Researcher: An arginine on a helix, beside a short loop bearing two aspartates, marks this site on a DUF86 domain-containing protein from Cellulomonadaceae. The binder is an antibody Fv, numbered sequentially along each chain.

Target: MQRDRLFVTGMVDACVRIVHLTDGRDVTELERTPTEREALLWNFTVPGEAANQVSDDLRAAHPDVPWRHATSLRNRIVHGYWAIELDVLVSTARQVVPDMLERLRRAFAALDR

Starting design: VH: EVQLVESGGGLVQPGKSLKLSCEASGFLFDYYEMHWVRQAPGRGLESVAYISRRSRTTKYADAVKGRFTVSRDNAKNLLFLQMNILKSEDTAMYYCARLTFNSSYWGQGTMVTVSS VL: DIQMTQSPSSLPASLGDRVTINCQASQDIGSNLNWYQQKPGKAPKLLIYYTSSLADGVPSRFSGSGSGRDSSFTISSLESEDIGSYYCQQLKSLRVTFGPGTKLEIK

Modeller: Every structure and outcome here is computed, not measured. Each candidate is compared with the template, the best design so far.

Researcher: Heavy-chain Tyr31 contacts target Leu101, Glu102 and Arg105, and light-chain Leu94 contacts target Gly24, Asp26 and Arg94. Does heavy-chain Tyr31Ile/light-chain Leu94Asn outperform the starting design?

Modeller: No, it is predicted to underperform. The isoleucine meets target Val19, Pro98 and Leu101 but loses tyrosine's hydrogen bond to Arg105. The asparagine only hydrogen-bonds to target Arg94, leaving the loop. Either loss could be responsible.

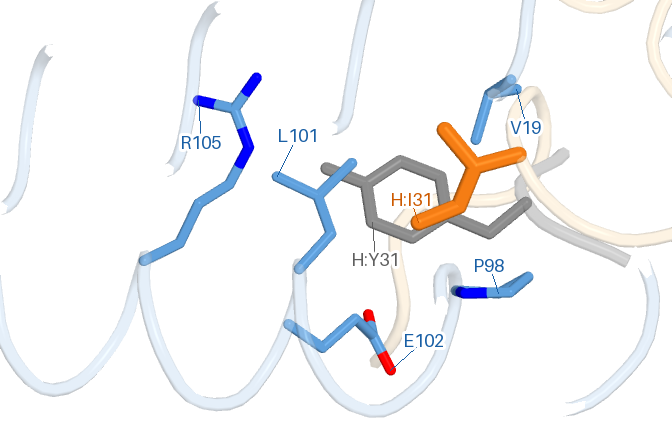
Heavy-chain Tyr31Ile near target Val19, Pro98, Leu101 and Arg105, with the old side chain gray, the new orange and target residues blue. Only one of the repeated predictions is pictured each time, with dashes for its possible hydrogen bonds; a bond that most other predictions lack is treated as absent in the text.

Researcher: Light-chain Asn32 grazes target Asp87 and Ser91. Does light-chain Asn32Gln/Leu94Ser weaken or strengthen the grip?

Modeller: It greatly weakens the predicted grip, and no reliable pose emerges. Losing leucine's packing is a plausible cause, though the replacements are not separated.

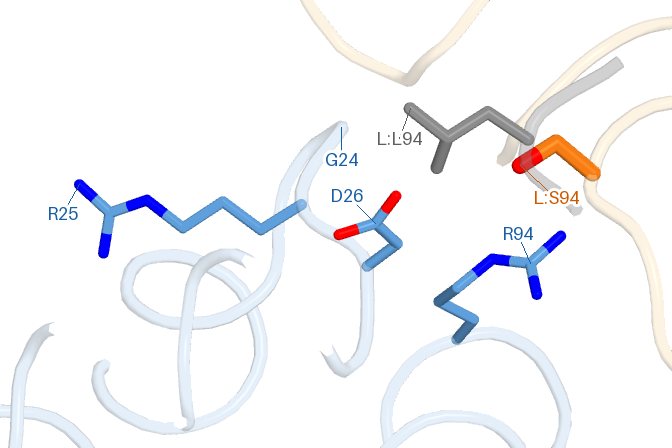
Light-chain Leu94Ser near target Gly24, Arg25, Asp26 and Arg94.

Researcher: Does the binder bind better with light-chain Leu94Phe alone, at that same loop contact?

Modeller: Yes, predicted binding is better, and this becomes the template. Phenylalanine keeps leucine's contacts and adds target Arg25. Its broad, flat ring probably covers the loop and the arginine side chains more fully.

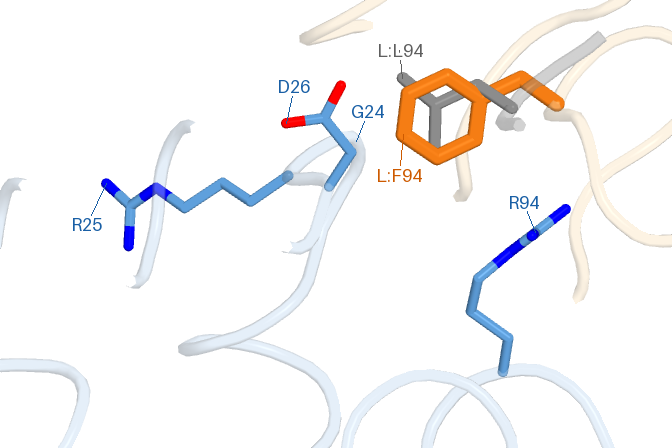
Light-chain Leu94Phe near target Gly24, Arg25, Asp26 and Arg94.

Researcher: Heavy-chain Arg56 lies along target Asp23, Gly24 and Arg25 and forms a salt bridge with Glu29. Does Arg56Thr raise, lower or preserve binding?

Modeller: It lowers predicted binding. Threonine hydrogen-bonds to target Asp23 but is short and uncharged. The lost bridge to Glu29 apparently outweighs any relief of repulsion from Arg25.

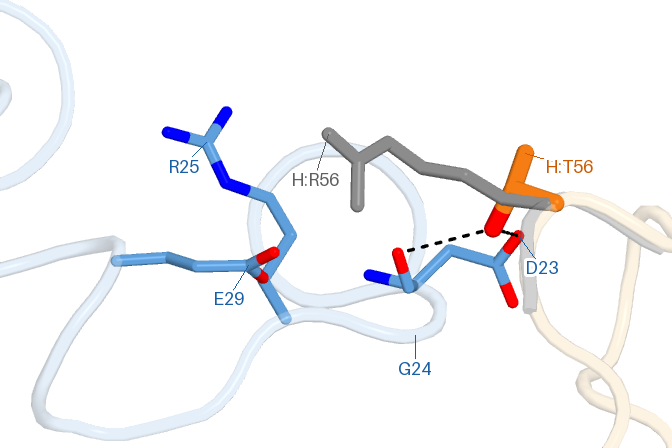
Heavy-chain Arg56Thr near target Asp23, Gly24, Arg25 and Glu29.

Researcher: Heavy-chain Arg54 rests on target His20, and its backbone bonds to Asp23. Would Arg54Val be a step backward?

Modeller: No, the prediction is more like standing still, so the template stays. Valine leaves target His20 but packs against Asp23 and keeps the backbone bond, suggesting that this side chain matters little.

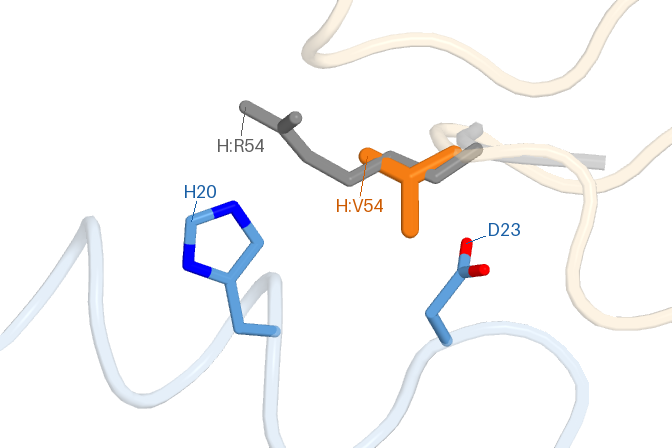
Heavy-chain Arg54Val near target His20 and Asp23.

Researcher: The backbone of light-chain Ser93 hydrogen-bonds to target Arg94. Does Ser93Arg outperform the template?

Modeller: No, it underperforms in the prediction. The bond disappears and the new arginine only brushes target Arg94, perhaps because their positive charges repel.

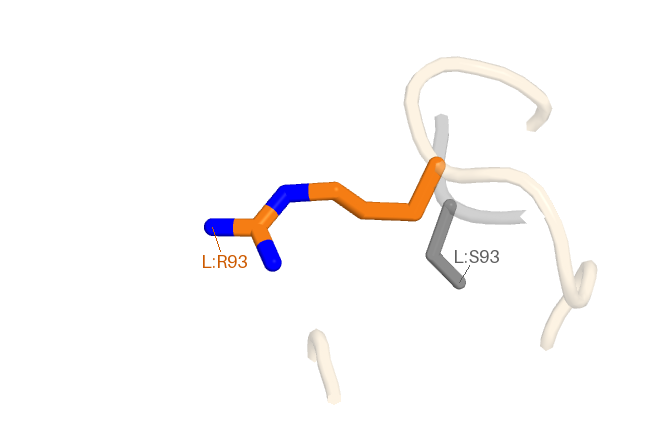
Light-chain Ser93Arg, with no target residue close enough to draw.

Researcher: Heavy-chain Arg53 contacts target Val19, Thr22, Asp23, Ala93 and Arg94, while heavy-chain Thr100 skims target Gln95. What does Arg53Trp/Thr100Asn do to the grip?

Modeller: The predicted grip is much weaker, without a dependable pose. Tryptophan may be too bulky for that enclosed spot, but the asparagine could also contribute.

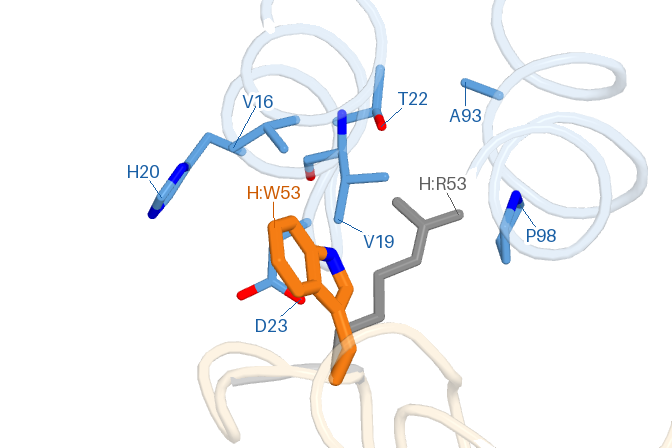
Heavy-chain Arg53Trp, laid onto the earlier design's pose, near target Val19, Thr22, Asp23 and Ala93.

Researcher: Light-chain Phe94 covers target Gly24, Arg25, Asp26 and Arg94. Is binding better with Phe94Lys?

Modeller: No, it is predicted to be far worse, with no trustworthy pose. Lysine removes the ring and probably puts a positive charge too near the two target arginines.

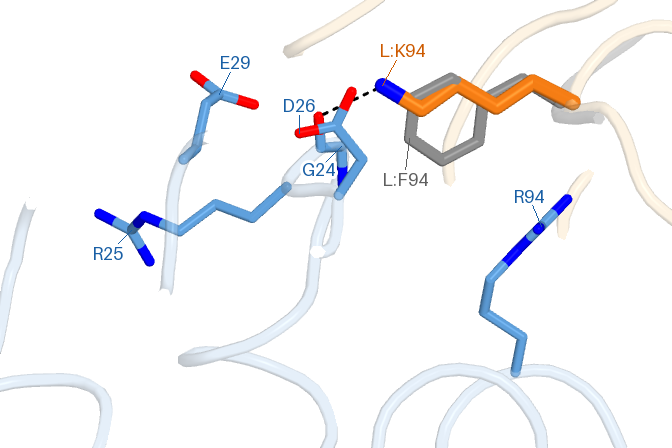
Light-chain Phe94Lys near target Arg25, Asp26, Glu29 and Arg94.

Researcher: Does light-chain Phe94Tyr, at that same contact, raise, lower or preserve binding?

Modeller: It sharply lowers predicted binding, again leaving the pose uncertain. No contacts explain this, but the added hydroxyl may lack room or a bonding partner. The position seems to favor a wholly nonpolar side chain.

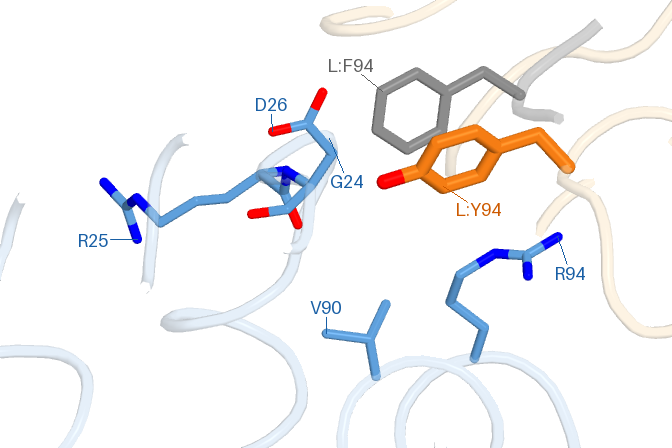
Light-chain Phe94Tyr near target Gly24, Asp26, Val90 and Arg94.

Researcher: Heavy-chain Thr100 only skims target Gln95, as light-chain Asn32 does target Ser91. Would heavy-chain Thr100Lys/light-chain Asn32His be a step backward?

Modeller: No, it is a predicted step forward, and both enter the template. Lysine bonds to the backbone of target Gln95 and forms a salt bridge with Asp99, which also gains a hydrogen bond from heavy-chain Tyr32. Histidine stays peripheral. The contacts point to lysine, but no candidate isolates it.

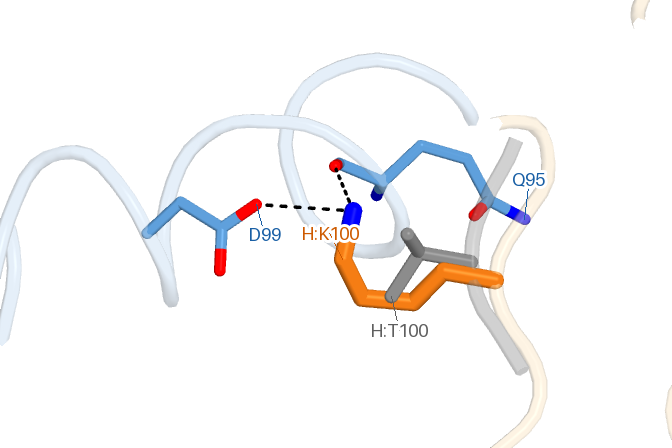
Heavy-chain Thr100Lys near target Gln95 and Asp99.

Researcher: Heavy-chain Arg53 now packs against target Val19 and hydrogen-bonds to Thr22, Asp23 and Ala93. Does Arg53Pro outperform the template?

Modeller: Yes, it is predicted to outperform, and it is carried forward. Proline keeps only the target Val19 contact, while heavy-chain Leu28 gains target Leu101 and Arg105, and heavy-chain Tyr31 gains target Val16. A compact, rigid residue may steady the binder's loop and let its neighbors settle closer, outweighing the lost hydrogen bonds.

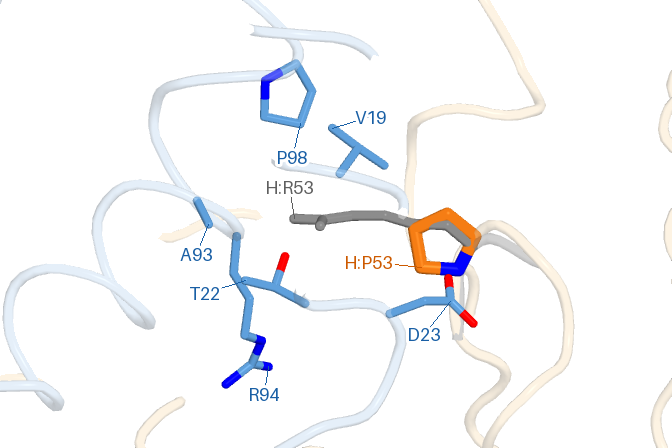
Heavy-chain Arg53Pro near target Val19, Thr22, Asp23 and Ala93.

Researcher: Heavy-chain Arg54 touches target His20 and Asp23, and light-chain His32 grazes target Ser91. Does heavy-chain Arg54Lys/light-chain His32Glu weaken or strengthen the grip?

Modeller: Neither, the predicted grip is essentially unchanged, and the template stays. Lysine reproduces arginine's contacts, and glutamate finds no lasting partner. Both positions look tolerant.

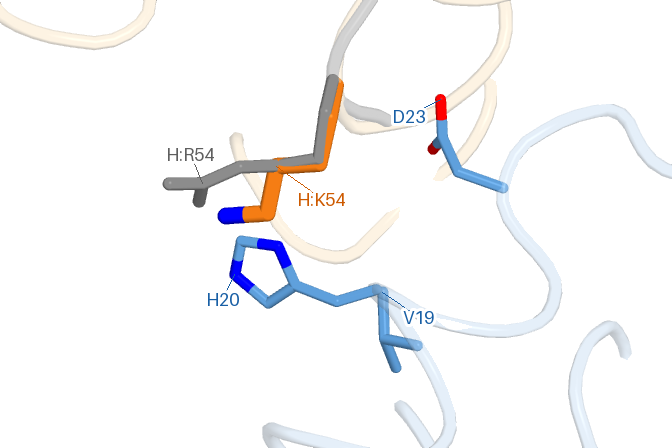
Heavy-chain Arg54Lys near target Val19, His20 and Asp23.

Researcher: Heavy-chain Glu33 forms a salt bridge with target Arg94. Is binding better with heavy-chain Glu33Gln/light-chain His32Asp, which also replaces that peripheral histidine?

Modeller: No, predicted binding is worse. Glutamine reduces the bridge to a hydrogen bond, and aspartate makes no stable contact. Since the previous candidate tolerates an acid at light-chain 32, the lost bridge is the likelier cause.

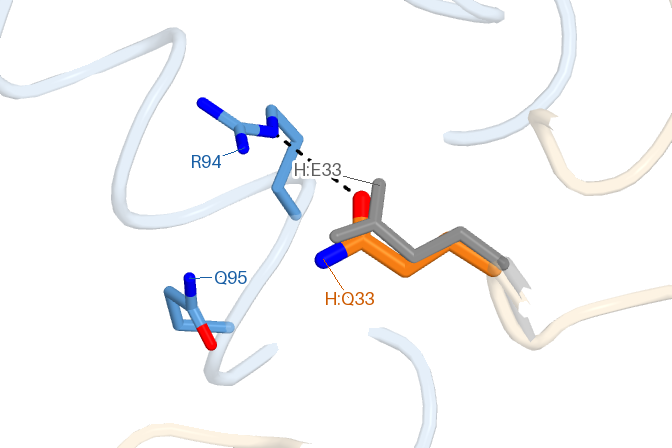
Heavy-chain Glu33Gln near target Arg94 and Gln95.

Researcher: Heavy-chain Ser52 sits against target Asp23 and hydrogen-bonds to it. Does Ser52Tyr raise, lower or preserve binding?

Modeller: It lowers predicted binding greatly. Tyrosine lies on target Asp23 and Gly24 without that bond, and heavy-chain Arg56 loses its bridge to target Glu29. The ring probably wedges the loops apart.

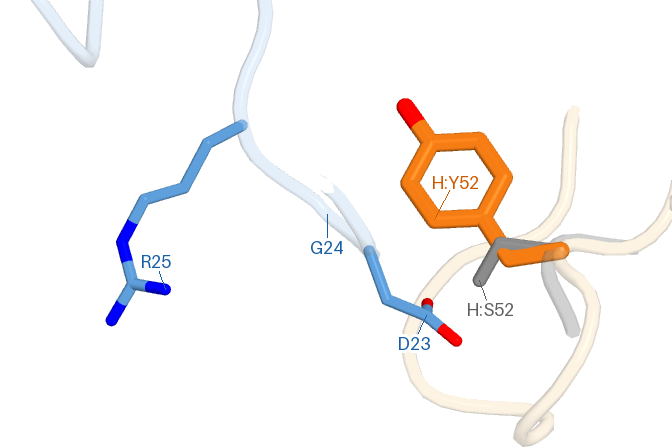
Heavy-chain Ser52Tyr near target Asp23, Gly24 and Arg25.

Researcher: Would heavy-chain Ser52Gly, also facing target Asp23, be a step backward?

Modeller: Yes, predicted binding worsens. Glycine hardly reaches target Asp23 and has no hydroxyl to offer it, so small size alone seems insufficient.

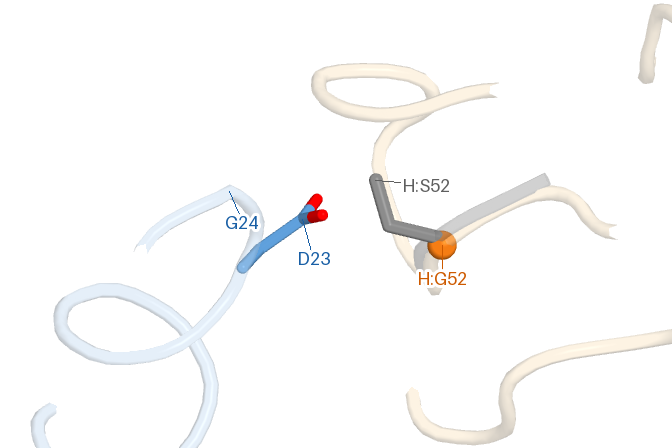
Heavy-chain Ser52Gly near target Asp23 and Gly24.

Researcher: Heavy-chain Tyr32 packs against target Pro98 and Glu102 and hydrogen-bonds to Pro98, Asp99 and Glu102. Does heavy-chain Tyr32Met/Ser52Asp, which also replaces that Asp23-bound serine, outperform the template?

Modeller: No, it is predicted to fall far short. Methionine retains only packing against target Pro98, and the new aspartate faces the like charge of target Asp23. Both look costly, though their shares are unknown.

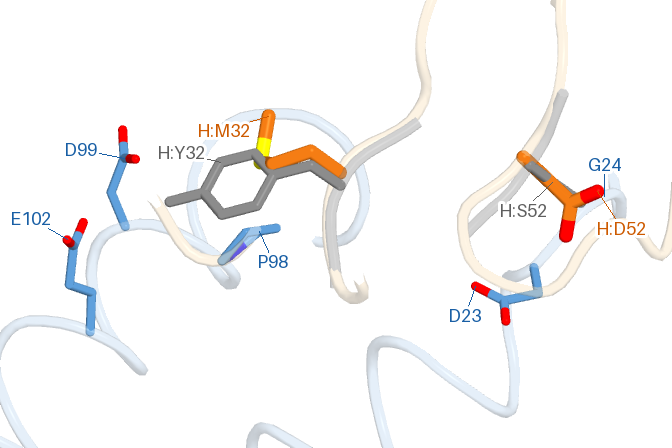
Heavy-chain Tyr32Met/Ser52Asp near target Asp23, Pro98, Asp99 and Glu102.

Researcher: Heavy-chain Ser55 just brushes target Asp23. Does Ser55Gly weaken or strengthen the grip?

Modeller: Neither, the predicted grip holds about level, so the template stays. Glycine is equally marginal there, suggesting that the serine contributes little.

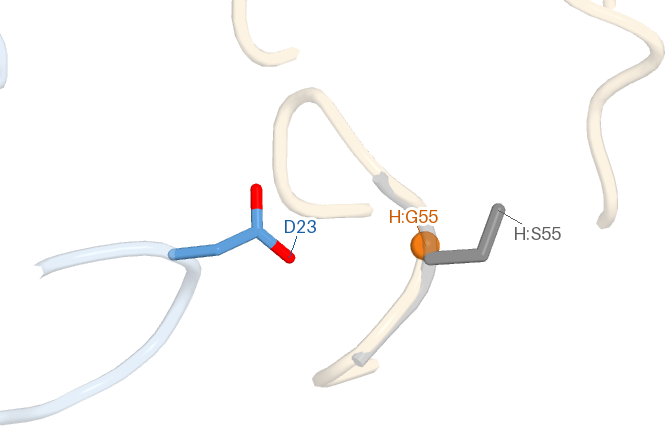
Heavy-chain Ser55Gly near target Asp23.

Researcher: Which design is best overall?

Modeller: The one carrying heavy-chain Arg53Pro/Thr100Lys and light-chain Asn32His/Leu94Phe. It is predicted to bind far better than the starting design, with a confidently modelled interface.

Final design: VH: EVQLVESGGGLVQPGKSLKLSCEASGFLFDYYEMHWVRQAPGRGLESVAYISPRSRTTKYADAVKGRFTVSRDNAKNLLFLQMNILKSEDTAMYYCARLKFNSSYWGQGTMVTVSS VL: DIQMTQSPSSLPASLGDRVTINCQASQDIGSHLNWYQQKPGKAPKLLIYYTSSLADGVPSRFSGSGSGRDSSFTISSLESEDIGSYYCQQLKSFRVTFGPGTKLEIK

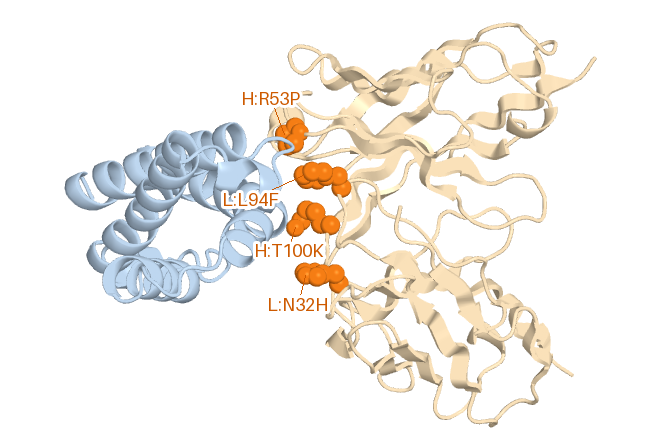
The final complex, with the target pale blue, the binder pale orange and side chains that differ from the start as orange spheres.

Researcher: What does this target want from a binder?

Modeller: The predictions favor phenylalanine at light-chain 94, covering the target's loop and Arg94, with serine beside it at 93. They favor complementary charges: heavy-chain Glu33, Arg56 and Lys100 facing target Arg94, Glu29 and Asp99, respectively. Heavy-chain 52 prefers a small hydrogen-bond donor for target Asp23, and heavy-chain 53 a compact proline against target Val19. Heavy-chain Leu28, Tyr31 and Tyr32 supply packing along the target's helices, with Tyr32 also bonding to its acids. Heavy-chain 54 and 55 and light-chain 32 appear more forgiving.

The predictions disfavor polar or charged groups at light-chain 94, even tyrosine's hydroxyl, as well as arginine at light-chain 93 and bulk or negative charge at heavy-chain 52.